User: The target is bacterial large ribosomal subunit protein uL24, a component of the ribosome, and the binder is an antibody Fv made of a VH and a VL domain. Here are the sequences, numbered sequentially along each chain.
Target: MHVRKGDKVLVGTGDDKGKKGKVLKVLPGKGRALVEGVNFVKRHTRPNRTNPQGGIVEKEAPLNASNLRVVCPGCGEAKGFRRSRDDEGRLKRVCRSCGESF
Starting Fv: VH: EVQLLESGGGLVQPGGSLRLSCAASGFTSDDNPMSWVRQAPGKGLEWVSAISGSGRGTYYADSVKGRFTISRDNSKNTLYLQMNSLRAEDTAVYYCAKRGDTGDPLAFWGQGTLVTVSS VL: DIVMTQSPDSLAVSLGERATINCKSSQSLFDSFLDVNQLAWYQQKPGQPPKLLIYWAYRRASGVPDRFSGSGSGTDFTLTISSLQAEDVAVYYCQQYFSYPWTFGQGTKVEIK

Computed backbone of the complex, before any changes:
């Protein structure tokens, strides 16, 4: 997948179109990701340590990674990236807007 | 709530320098790109410069490139515009502006600070 | 650089009537990832900073009355004020934010006839 846990991403569709958030979790087998502050749904929850009353809570639901574009941590643009290898052969992402590796 | 307040404007002779500041509050600076936009008296709006949230991405209009430097200090939530080699055509009200959260371009604006370049 | 051209330069409209402002860009403003045009409209009243009215060519910013609407795509865009009110007397600017440097149209002054 083109997104990783910890990436800042721009949402390209749905009710959250244009919002940015941090990737909390990647679900590679499903091609989906959880993004902080994006795609909230209401869930009925049973009592537990963090919510002993139970009831309805809002939490992020997974969304399709094809609807996400990585925001460059250097320049802040979401213009896509290319892949290249550094001097140690490690795969790096290179911002198409500013050319920085991340 | 987002608040932006420009300062540092004034009267300066051609060839002089001036540094504008924009005090910002109500958002986390390091996640938020910012811009300077100017308006000469009786004229239209001109976008001048932008800076990324990190401060590493900088962009300029051709009319100011090489003379103006945009910067920010995220620990102080402050945006700067260093203006060198000022010309009469740089006379304008200078606005500090910020994007909104949903892809909107310049959703928040300061009140502006006047720069006058005159002999 | 993308050149933004507004028409007309000034417009006089009777209270309650429709005002229409056109904006043309020298290049397409369409962003295929967001599936929108990166075009905004601003209102500026005398002695005030500009106020964002419309973004994505059609989406009203928060708190903007529904008499303001935007339309168009690609290179041709329109701002419509469906029933002009006295407080709508202002200068209106279009702006592209598709690519740096960002550029504004020259402005359109709207007055009451």
């Amino acid at each position: 997948m083109h997104v990783r846990k910890g990436d800042k991403v721009l949402v390209g569709t749905g009710d959250d179109k244009g919002k940015k958030g941090k990737v909390l979790k990647v679900l590679p087998g499903k091609g989906r990701a959880l993004v902080e502050g994006v795609n909230f749904v209401k869930r009925h929850t049973r009592p537990n340590r963090t919510n002993p009353q139970g009831g309805i809570v809002e939490k992020e639901a997974p969304l399709n990674a094809s609807n996400l574009r990585v925001v460059c941590p250097g320049c802040g643009e979401a213009k896509g990236f290319r892949r290249s290898r550094d001097d140690e052969g490690r795969l790096k992402r290179v911002c198409r807007s500013c050319g920085e590796s991340f | 709530e987002v608040q932006l307040l420009e300062s540092g404007g004034g009267l300066v002779q051609p060839g002089g320098s001036l540094r504008l500041s924009c005090a910002a509050s109500g958002f986390t600076s390091d996640d938020n790109p910012m811009s300077w936009v100017r308006q000469a008296p009786g004229k239209g709006l001109e976008w001048v410069s932008a800076i990324s949230g990190s401060g590493r991405g900088t962009y300029y209009a051709d009319s100011v490139k090489g003379r103006f430097t945009i910067s920010r200090d995220n620990s102080k939530n402050t945006l700067y515009l260093q203006m060198n080699s000022l010309r009469a055509e740089d006379t304008a009200v200078y606005y500090c502006a910020k994007r909104g959260d949903t892809g909107d371009p310049l959703a928040f604006w300061g009140q502006g600070t006047l720069v006058t370049v005159s002999s | 650089d993308i050149v933004m051209t507004q028409s007309p330069d000034s417009l006089a409209v009777s209270l309650g009537e429709r005002a229409t402002i056109n904006c043309k860009s020298s290049q397409s403003l369409f962003d295929s990832f967001l599936d929108v045009n990166q075009l905004a409209w601003y209102q500026q009243k005398p002695g005030q900073p500009p106020k964002l009215l419309i973004y994505w060519a059609y989406r009203r910013a928060s708190g903007v009355p529904d008499r303001f609407s935007g339309s168009g795509s690609g290179t041709d865009f329109t701002l419509t004020i469906s029933s002009l009110q006295a407080e709508d007397v202002a200068v209106y600017y279009c702006q592209q934010y598709f690519s740096y440097p960002w550029t504004f149209g020259q402005g359109t002054k709207v007055e009451i006839k």
Where does the antibody sit?

Reply: It covers a lysine-rich surface around target Lys8, Lys17, Lys19 and Lys20, a nonpolar patch at Leu10, Val11 and Leu68, and a loop from Pro73 to Glu77 beside Cys98 and Glu100. VH Asp31 forms a salt bridge with target Lys8, and VH Arg56 forms one with Glu100. VH Ser52 and Ser54 hydrogen-bond to the backbone of Gly74. On the other chain, VL Phe33 covers the nonpolar patch, VL Leu34 lies against Gly12 and VL Trp56 lies on Lys17. All of this, outcomes included, is a structure prediction model's reading of the interface, not a laboratory measurement.

User: Start with VH Gly57Val + VH Asp101Pro + VL Arg59Thr + VL Trp102Phe. What happens?

Reply: This variant is favored by the calculation, so all four edits carry forward as the running best. In CDR-H2, Gly57 only grazes target Gly74 and Cys75, while Val57 rests against Cys75 and Cys98. The added nonpolar surface probably suits that spot. VH Pro101 keeps only a light touch on Gly18, and neither VL position has a steady contact before or after, so the contacts don't settle how the credit divides.

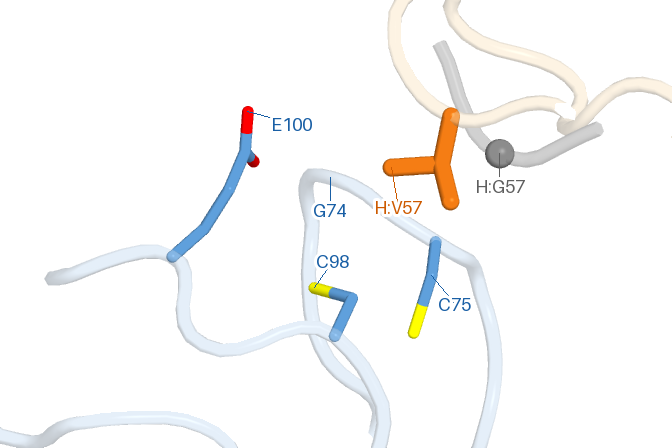
VH Gly57Val, with the old side chain gray, the new one orange and target residues Gly74, Cys75, Cys98 and Glu100 blue. Only one of the repeated predictions is pictured each time, with dashes for its possible hydrogen bonds; the text goes by what most predictions agree on, which may be fewer bonds.

User: Now VH Asp31Gln + VL Phe33Ile, on that running best?

Reply: It ranks far worse, and the running best stands. Before the edits, Asp31 in CDR-H1 pairs with target Lys8, and Phe33 in CDR-L1 spreads over Leu10, Val11, Gly12, Asn67, Leu68 and Arg69. The model can't place the variant reliably, so its new contacts are unknown. Glutamine has no charge to offer a lysine, and isoleucine lacks an aromatic ring; either loss could contribute.

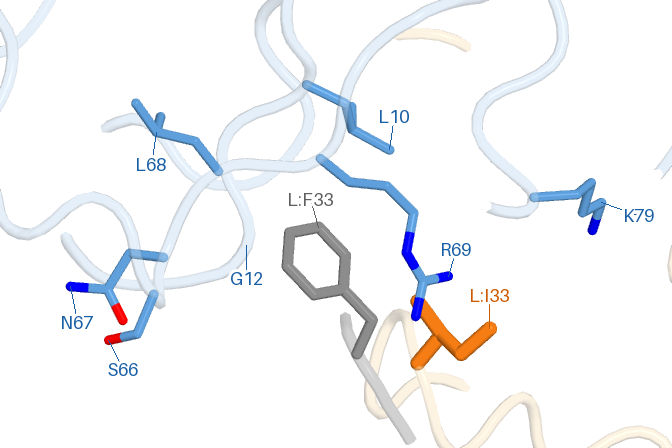
VL Phe33Ile laid onto the earlier design's pose, near target Leu10, Gly12, Leu68 and Arg69.

User: What about VH Val57Leu + VH Tyr59Phe + VH Asp104Glu + VL Phe33Asn?

Reply: The complex is predicted to be strongly destabilized, and nothing is kept. In the running best, Val57 lies on target Cys75 and Cys98, Tyr59 brushes Cys75 and Ser97, Asp104 in CDR-H3 pairs with Lys20, and Phe33 covers the nonpolar patch. No trustworthy placement comes back for the variant. The most drastic change in chemistry is a small polar asparagine replacing the large aromatic Phe33, a plausible but unisolated cause.

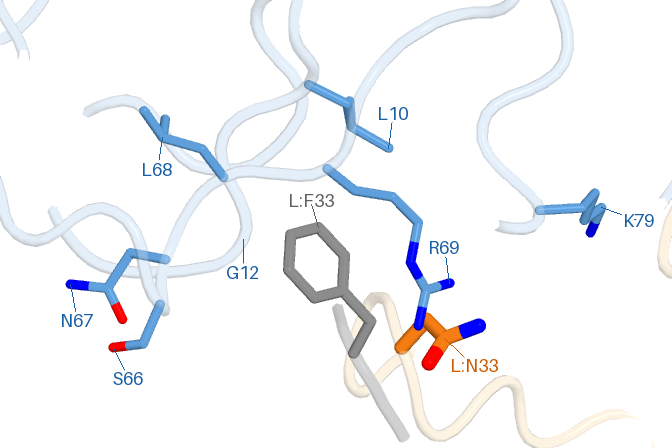
VL Phe33Asn laid onto the earlier design's pose, near target Leu10, Gly12, Leu68 and Arg69.

User: And VH Val57Ser + VH Pro101Glu + VH Thr102Ile + VL Phe102Trp?

Reply: This one is heavily disfavored by the calculation, leaving the running best unchanged. Val57 holds the contact with target Cys75 and Cys98; Pro101 and Thr102 lie lightly along Gly18, with Thr102 also near Lys17. VL Phe102 has no steady contact. The variant's pose is too uncertain to read. Serine is smaller and more polar than valine, which may weaken the cysteine contact, but three other edits came with it.

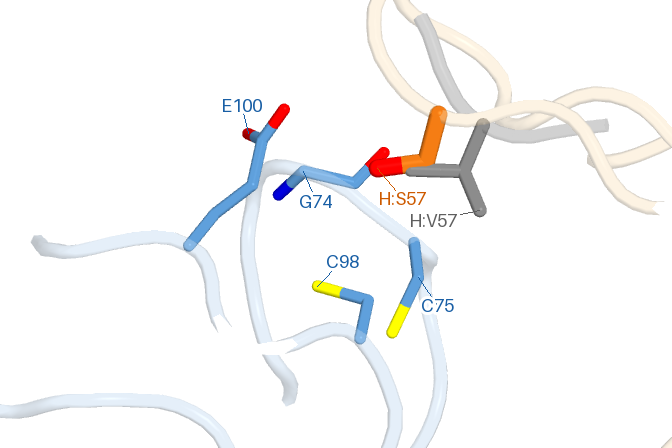
VH Val57Ser, near target Gly74, Cys75, Cys98 and Glu100.

User: Suppose the edits are all in VL: Phe33Gln + Leu34Ile + Trp56Phe + Phe98Ser?

Reply: Predicted binding is far weaker, so the running best remains. Phe33 covers the nonpolar patch, Leu34 touches target Leu10 while its backbone hydrogen-bonds to Lys17, Trp56 in CDR-L2 lies over Lys17 and Gly18, and Phe98 in CDR-L3 grazes Lys79. With the variant, the model no longer commits to a binding arrangement. Two aromatic rings give way to polar side chains and a third shrinks, so lost nonpolar surface is a reasonable suspicion.

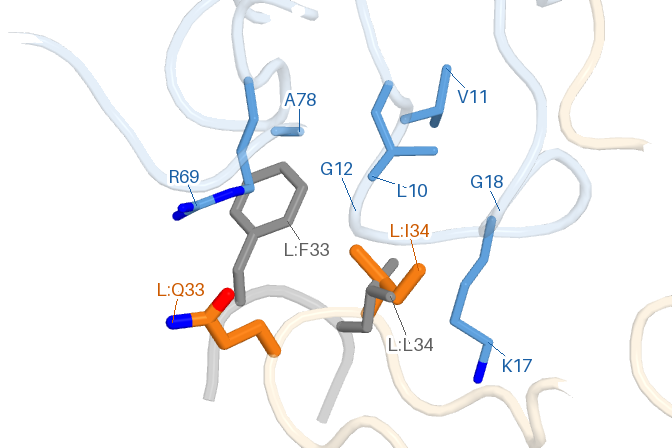
VL Phe33Gln and Leu34Ile, near target Leu10, Val11, Lys17 and Arg69.

User: Next, VH Asp31Tyr + VH Arg56His + VL Trp56Glu + VL Phe98Glu?

Reply: The variant is predicted to be highly deleterious and is dropped. Asp31 and Arg56 make salt bridges with target Lys8 and Glu100, and Arg56 also hydrogen-bonds to the backbone of Pro73. VL Trp56 lies on Lys17 and Gly18, with Phe98 near Lys79. None of the replacements can be placed with confidence. Tyrosine gives up the negative charge facing Lys8, one likely cost; the glutamates do bring charge near lysines, but evidently not enough to rescue the set.

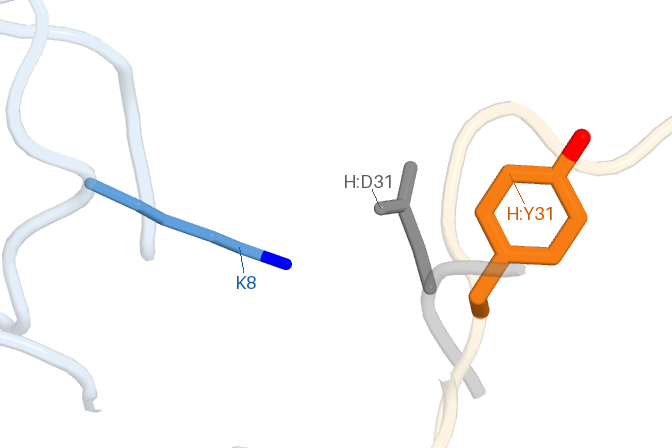
VH Asp31Tyr laid onto the earlier design's pose, near target Lys8.

User: Then VH Ser52Trp + VH Arg99His + VH Thr102His + VH Gly103Arg?

Reply: It ranks far worse, and the running best holds. Ser52 hydrogen-bonds to the backbone of target Gly74 and touches Cys75. Arg99 pairs with Glu77, while Thr102 and Gly103 lie lightly against Gly18. The variant yields no dependable pose. Tryptophan is much larger than serine and may not fit where Ser52 sits, though the loss of Arg99 could matter just as much.

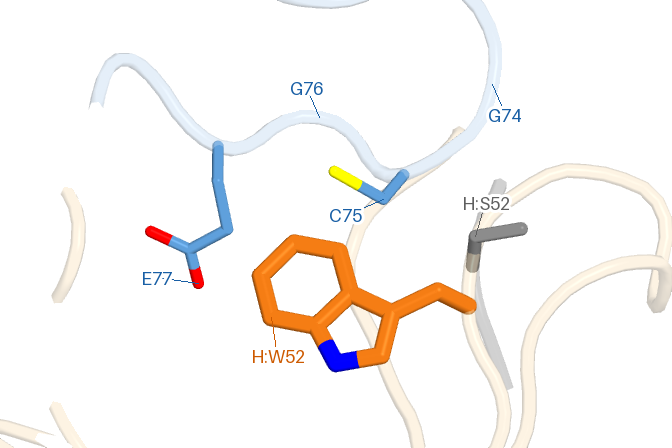
VH Ser52Trp, near target Gly74, Cys75, Gly76 and Glu77.

User: A smaller set: VH Arg99Tyr + VL Phe33Ile?

Reply: The calculation strongly disfavors this pair as well, so neither edit is kept. Arg99 in CDR-H3 supplies a positive charge to target Glu77, and Phe33 supplies the broad contact around Leu10 and Leu68. The model offers no settled position for either replacement. Tyrosine can't keep the salt bridge, which probably hurts, but the accompanying loss of the VL ring prevents a clean verdict.

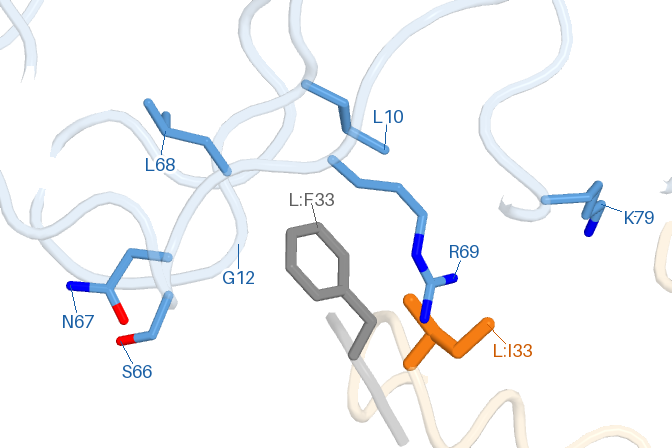
VL Phe33Ile laid onto the earlier design's pose, near target Leu10, Gly12, Leu68 and Arg69.

User: How does VH Ser54Glu + VH Asp104Ser + VL Leu34Phe + VL Asp35Ser fare?

Reply: The complex is predicted to be much less stable, and the running best stays. Ser54 hydrogen-bonds to the backbone of target Gly74, Asp104 pairs with Lys20, Leu34 sits on Leu10, and Asp35 passes close to Lys17. The new interface can't be read with confidence. Two of the edits remove negative charge near lysines, a likely handicap at this basic surface.

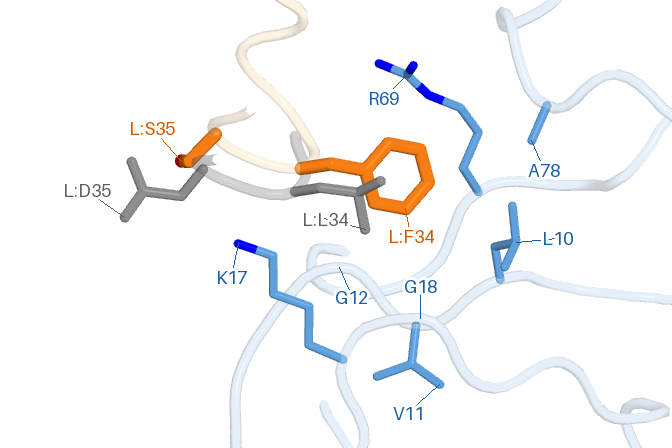
VL Leu34Phe and Asp35Ser, near target Leu10, Gly12, Lys17 and Gly18.

User: Now a quieter pair: VH Gly100Ala + VL Asn37Ser?

Reply: This variant ranks better, and both edits join the running best. Neither position has a steady target contact before or after, so the contacts don't explain the gain. An effect on the loops themselves is possible, but nothing here shows it.

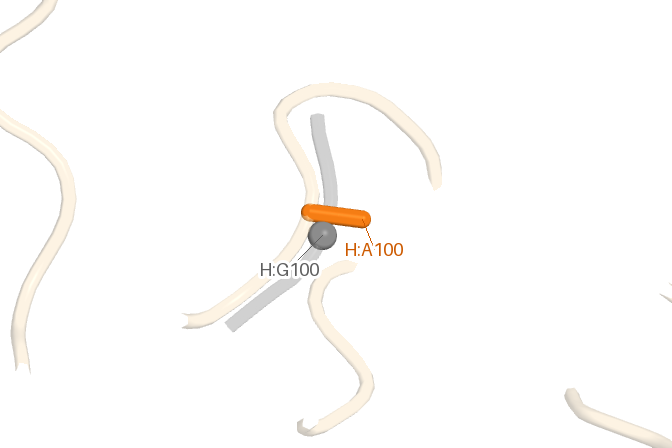
VH Gly100Ala in CDR-H3, with no target residue close enough to be drawn.

User: With those in place, try VH Asp104Asn + VL Phe33Trp.

Reply: Predicted binding is weaker, though the drop is not among the large ones, and the running best is unchanged. This time the pose is readable. Asn104 keeps a hydrogen bond to target Lys20 but loses the salt bridge, and Trp33 touches the same six residues as Phe33. The lost charge is the clearer suspect, yet similar contacts don't prove that tryptophan is harmless.

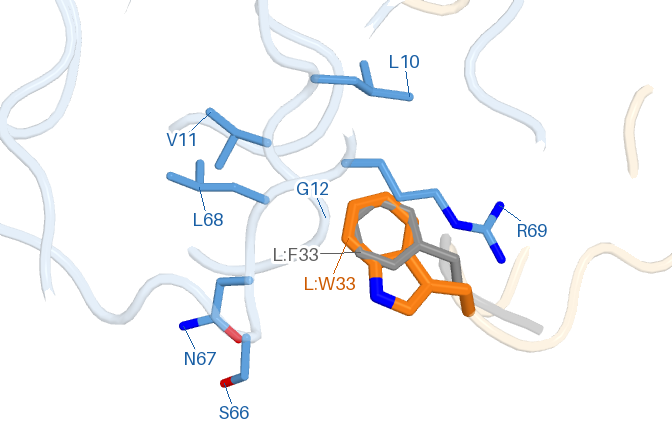
VL Phe33Trp, near target Leu10, Val11, Leu68 and Arg69.

User: What if VH Val57Ser returns with VH Pro101Asp?

Reply: The pair is predicted to be strongly deleterious and isn't carried forward. Ser57 keeps target Cys75 but loses Cys98. Asp101 gains a salt bridge with Lys8 and lies on Lys20, and VH Thr102 shifts from Gly18 toward Gly76 and Glu77. So new contacts, even a charged one, don't guarantee a better ranking. The smaller, polar serine may cost nonpolar contact, but the two edits can't be separated.

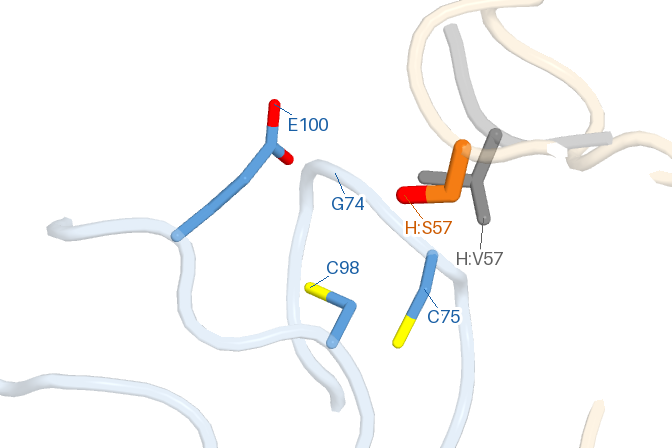
VH Val57Ser, near target Gly74, Cys75, Cys98 and Glu100.

User: Consider VH Thr102Val + VL Gln38Arg + VL Phe98Leu + VL Ser99Gly.

Reply: The calculation favors this one, and all four edits enter the running best. Val102 keeps the contact with target Gly18 using a nonpolar side chain. In CDR-L3, Phe98 only grazes Lys79, whereas Leu98 hydrogen-bonds to it through its backbone. VH Pro101, itself unedited here, gains a backbone hydrogen bond to Lys20. VL positions 38 and 99 show no steady contact. The extra hydrogen bonds may help, but no single edit earns the credit.

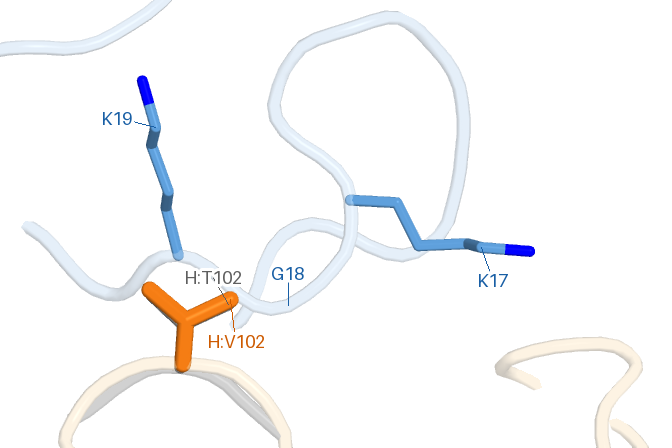
VH Thr102Val, near target Lys17, Gly18 and Lys19.

User: And VH Arg56Gly + VL Tyr100His?

Reply: It ranks worse, by a plain rather than large margin, so the running best stays. Gly56 loses both the salt bridge to target Glu100 and the hydrogen bond to the backbone of Pro73. VL His100 still grazes Glu77, much as Tyr100 does. The missing arginine side chain is the likelier cause, since the other contact hardly changes.

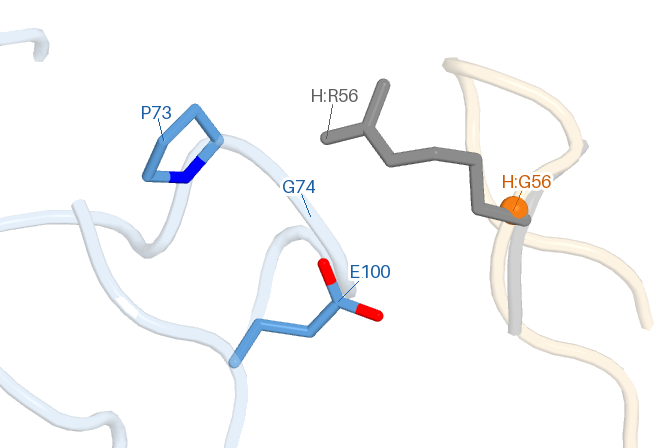
VH Arg56Gly, near target Pro73, Gly74 and Glu100.

User: Next is VH Pro101Asp + VH Val102Thr + VL Phe33Trp + VL Tyr100Thr.

Reply: This variant is severely disfavored by the calculation, and none of it is kept. Pro101 has its backbone hydrogen bond to target Lys20, Val102 rests on Gly18, Phe33 covers the nonpolar patch and Tyr100 skims Glu77. The variant's own contacts are too uncertain to interpret. Threonine at VH 102 restores a polar group where valine is nonpolar, a possible cost among several.

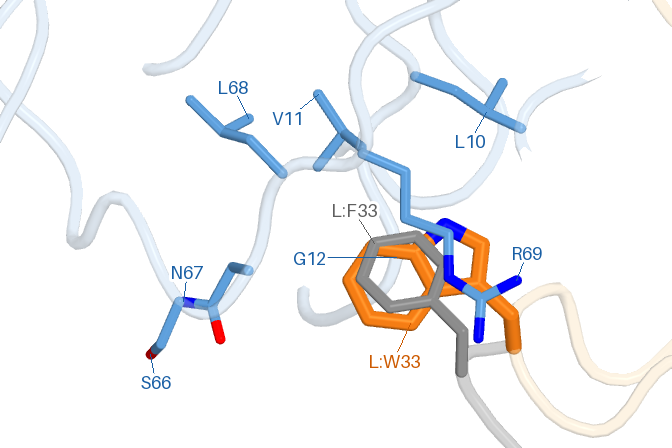
VL Phe33Trp, near target Leu10, Val11, Leu68 and Arg69.

User: How about VH Ser54Glu + VH Pro101Trp + VH Asp104Glu + VL Leu34Tyr?

Reply: Predicted binding is far weaker, and the running best survives. Ser54 bonds to the backbone of target Gly74, Pro101 and Asp104 both engage Lys20, and Leu34 lies on Leu10 and Gly12 while its backbone reaches Lys17. The model settles on no credible pose. All four replacements are larger, so crowding is a fair guess; Glu104 does keep its negative charge.

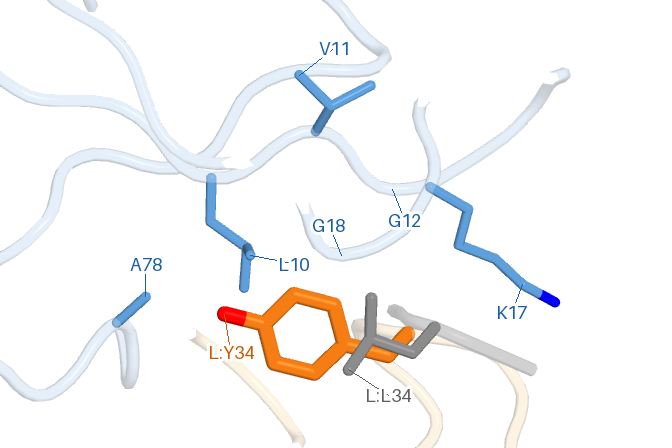
VL Leu34Tyr laid onto the earlier design's pose, near target Leu10, Gly12, Lys17 and Gly18.

User: Finally, VH Ser54Leu + VL Val36Leu + VL Tyr58Phe + VL Tyr100Asp?

Reply: It ranks far worse, even though the pose is readable, and the running best is retained. Leu54 loses the hydrogen bond to the backbone of target Gly74 and merely skims Pro73 and Gly74. VL Leu36 gains contact with Lys17, Phe58 touches nothing steadily, and Asp100 loses the light contact with Glu77. Leucine can't replace serine's hydrogen bond, which probably contributes; placing an acid near Glu77 may add to the harm.

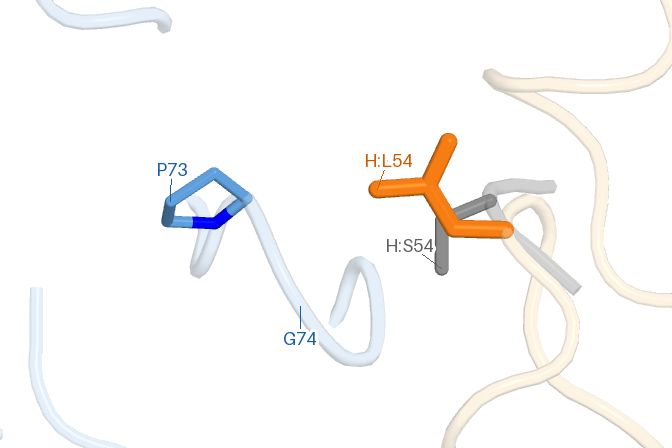
VH Ser54Leu, near target Pro73 and Gly74.

User: So which design is best overall?

Reply: The running best after VH Thr102Val + VL Gln38Arg + VL Phe98Leu + VL Ser99Gly, which also carries the two earlier favored sets. It ranks far better than the start, and its predicted interface is confident.
Final Fv: VH: EVQLLESGGGLVQPGGSLRLSCAASGFTSDDNPMSWVRQAPGKGLEWVSAISGSGRVTYYADSVKGRFTISRDNSKNTLYLQMNSLRAEDTAVYYCAKRAPVGDPLAFWGQGTLVTVSS VL: DIVMTQSPDSLAVSLGERATINCKSSQSLFDSFLDVSRLAWYQQKPGQPPKLLIYWAYTRASGVPDRFSGSGSGTDFTLTISSLQAEDVAVYYCQQYLGYPFTFGQGTKVEIK

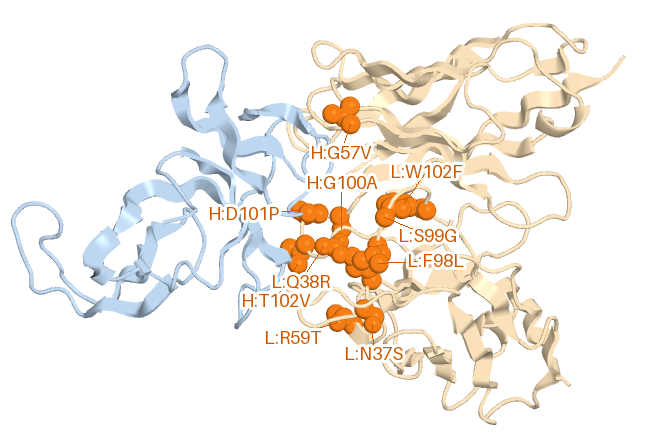
The whole final complex, with the target pale blue, the antibody pale orange and side chains that differ from the start as orange spheres.

User: What does this target want from a binder?

Reply: The predictions favor matching its charges. Acids at VH 31 and 104 face target Lys8 and Lys20, while arginines at VH 56 and 99 face Glu100 and Glu77. Every variant that replaces one of these four ranks worse, always alongside other edits. Asp104Glu also falls in losing sets, so charge alone may not suffice.

They also favor small hydroxyl side chains at VH 52 and 54, beside Gly74, and compact nonpolar ones at VH 57 and 102, against Cys75 with Cys98 and against Gly18. On VL, keep the aromatic Phe33 over the nonpolar patch, Leu34 beside it and Trp56 over Lys17. Pro101 in VH and Leu98 in VL add backbone hydrogen bonds to Lys20 and Lys79.

Avoid polar or smaller replacements at VL 33, bulky or acidic ones at VH 54, and acids near Glu77. Tryptophan at VL 33 keeps the contacts but appears only in losing variants. Since every variant combines edits, these are leanings rather than proven rules, and testing the edits singly would sharpen them.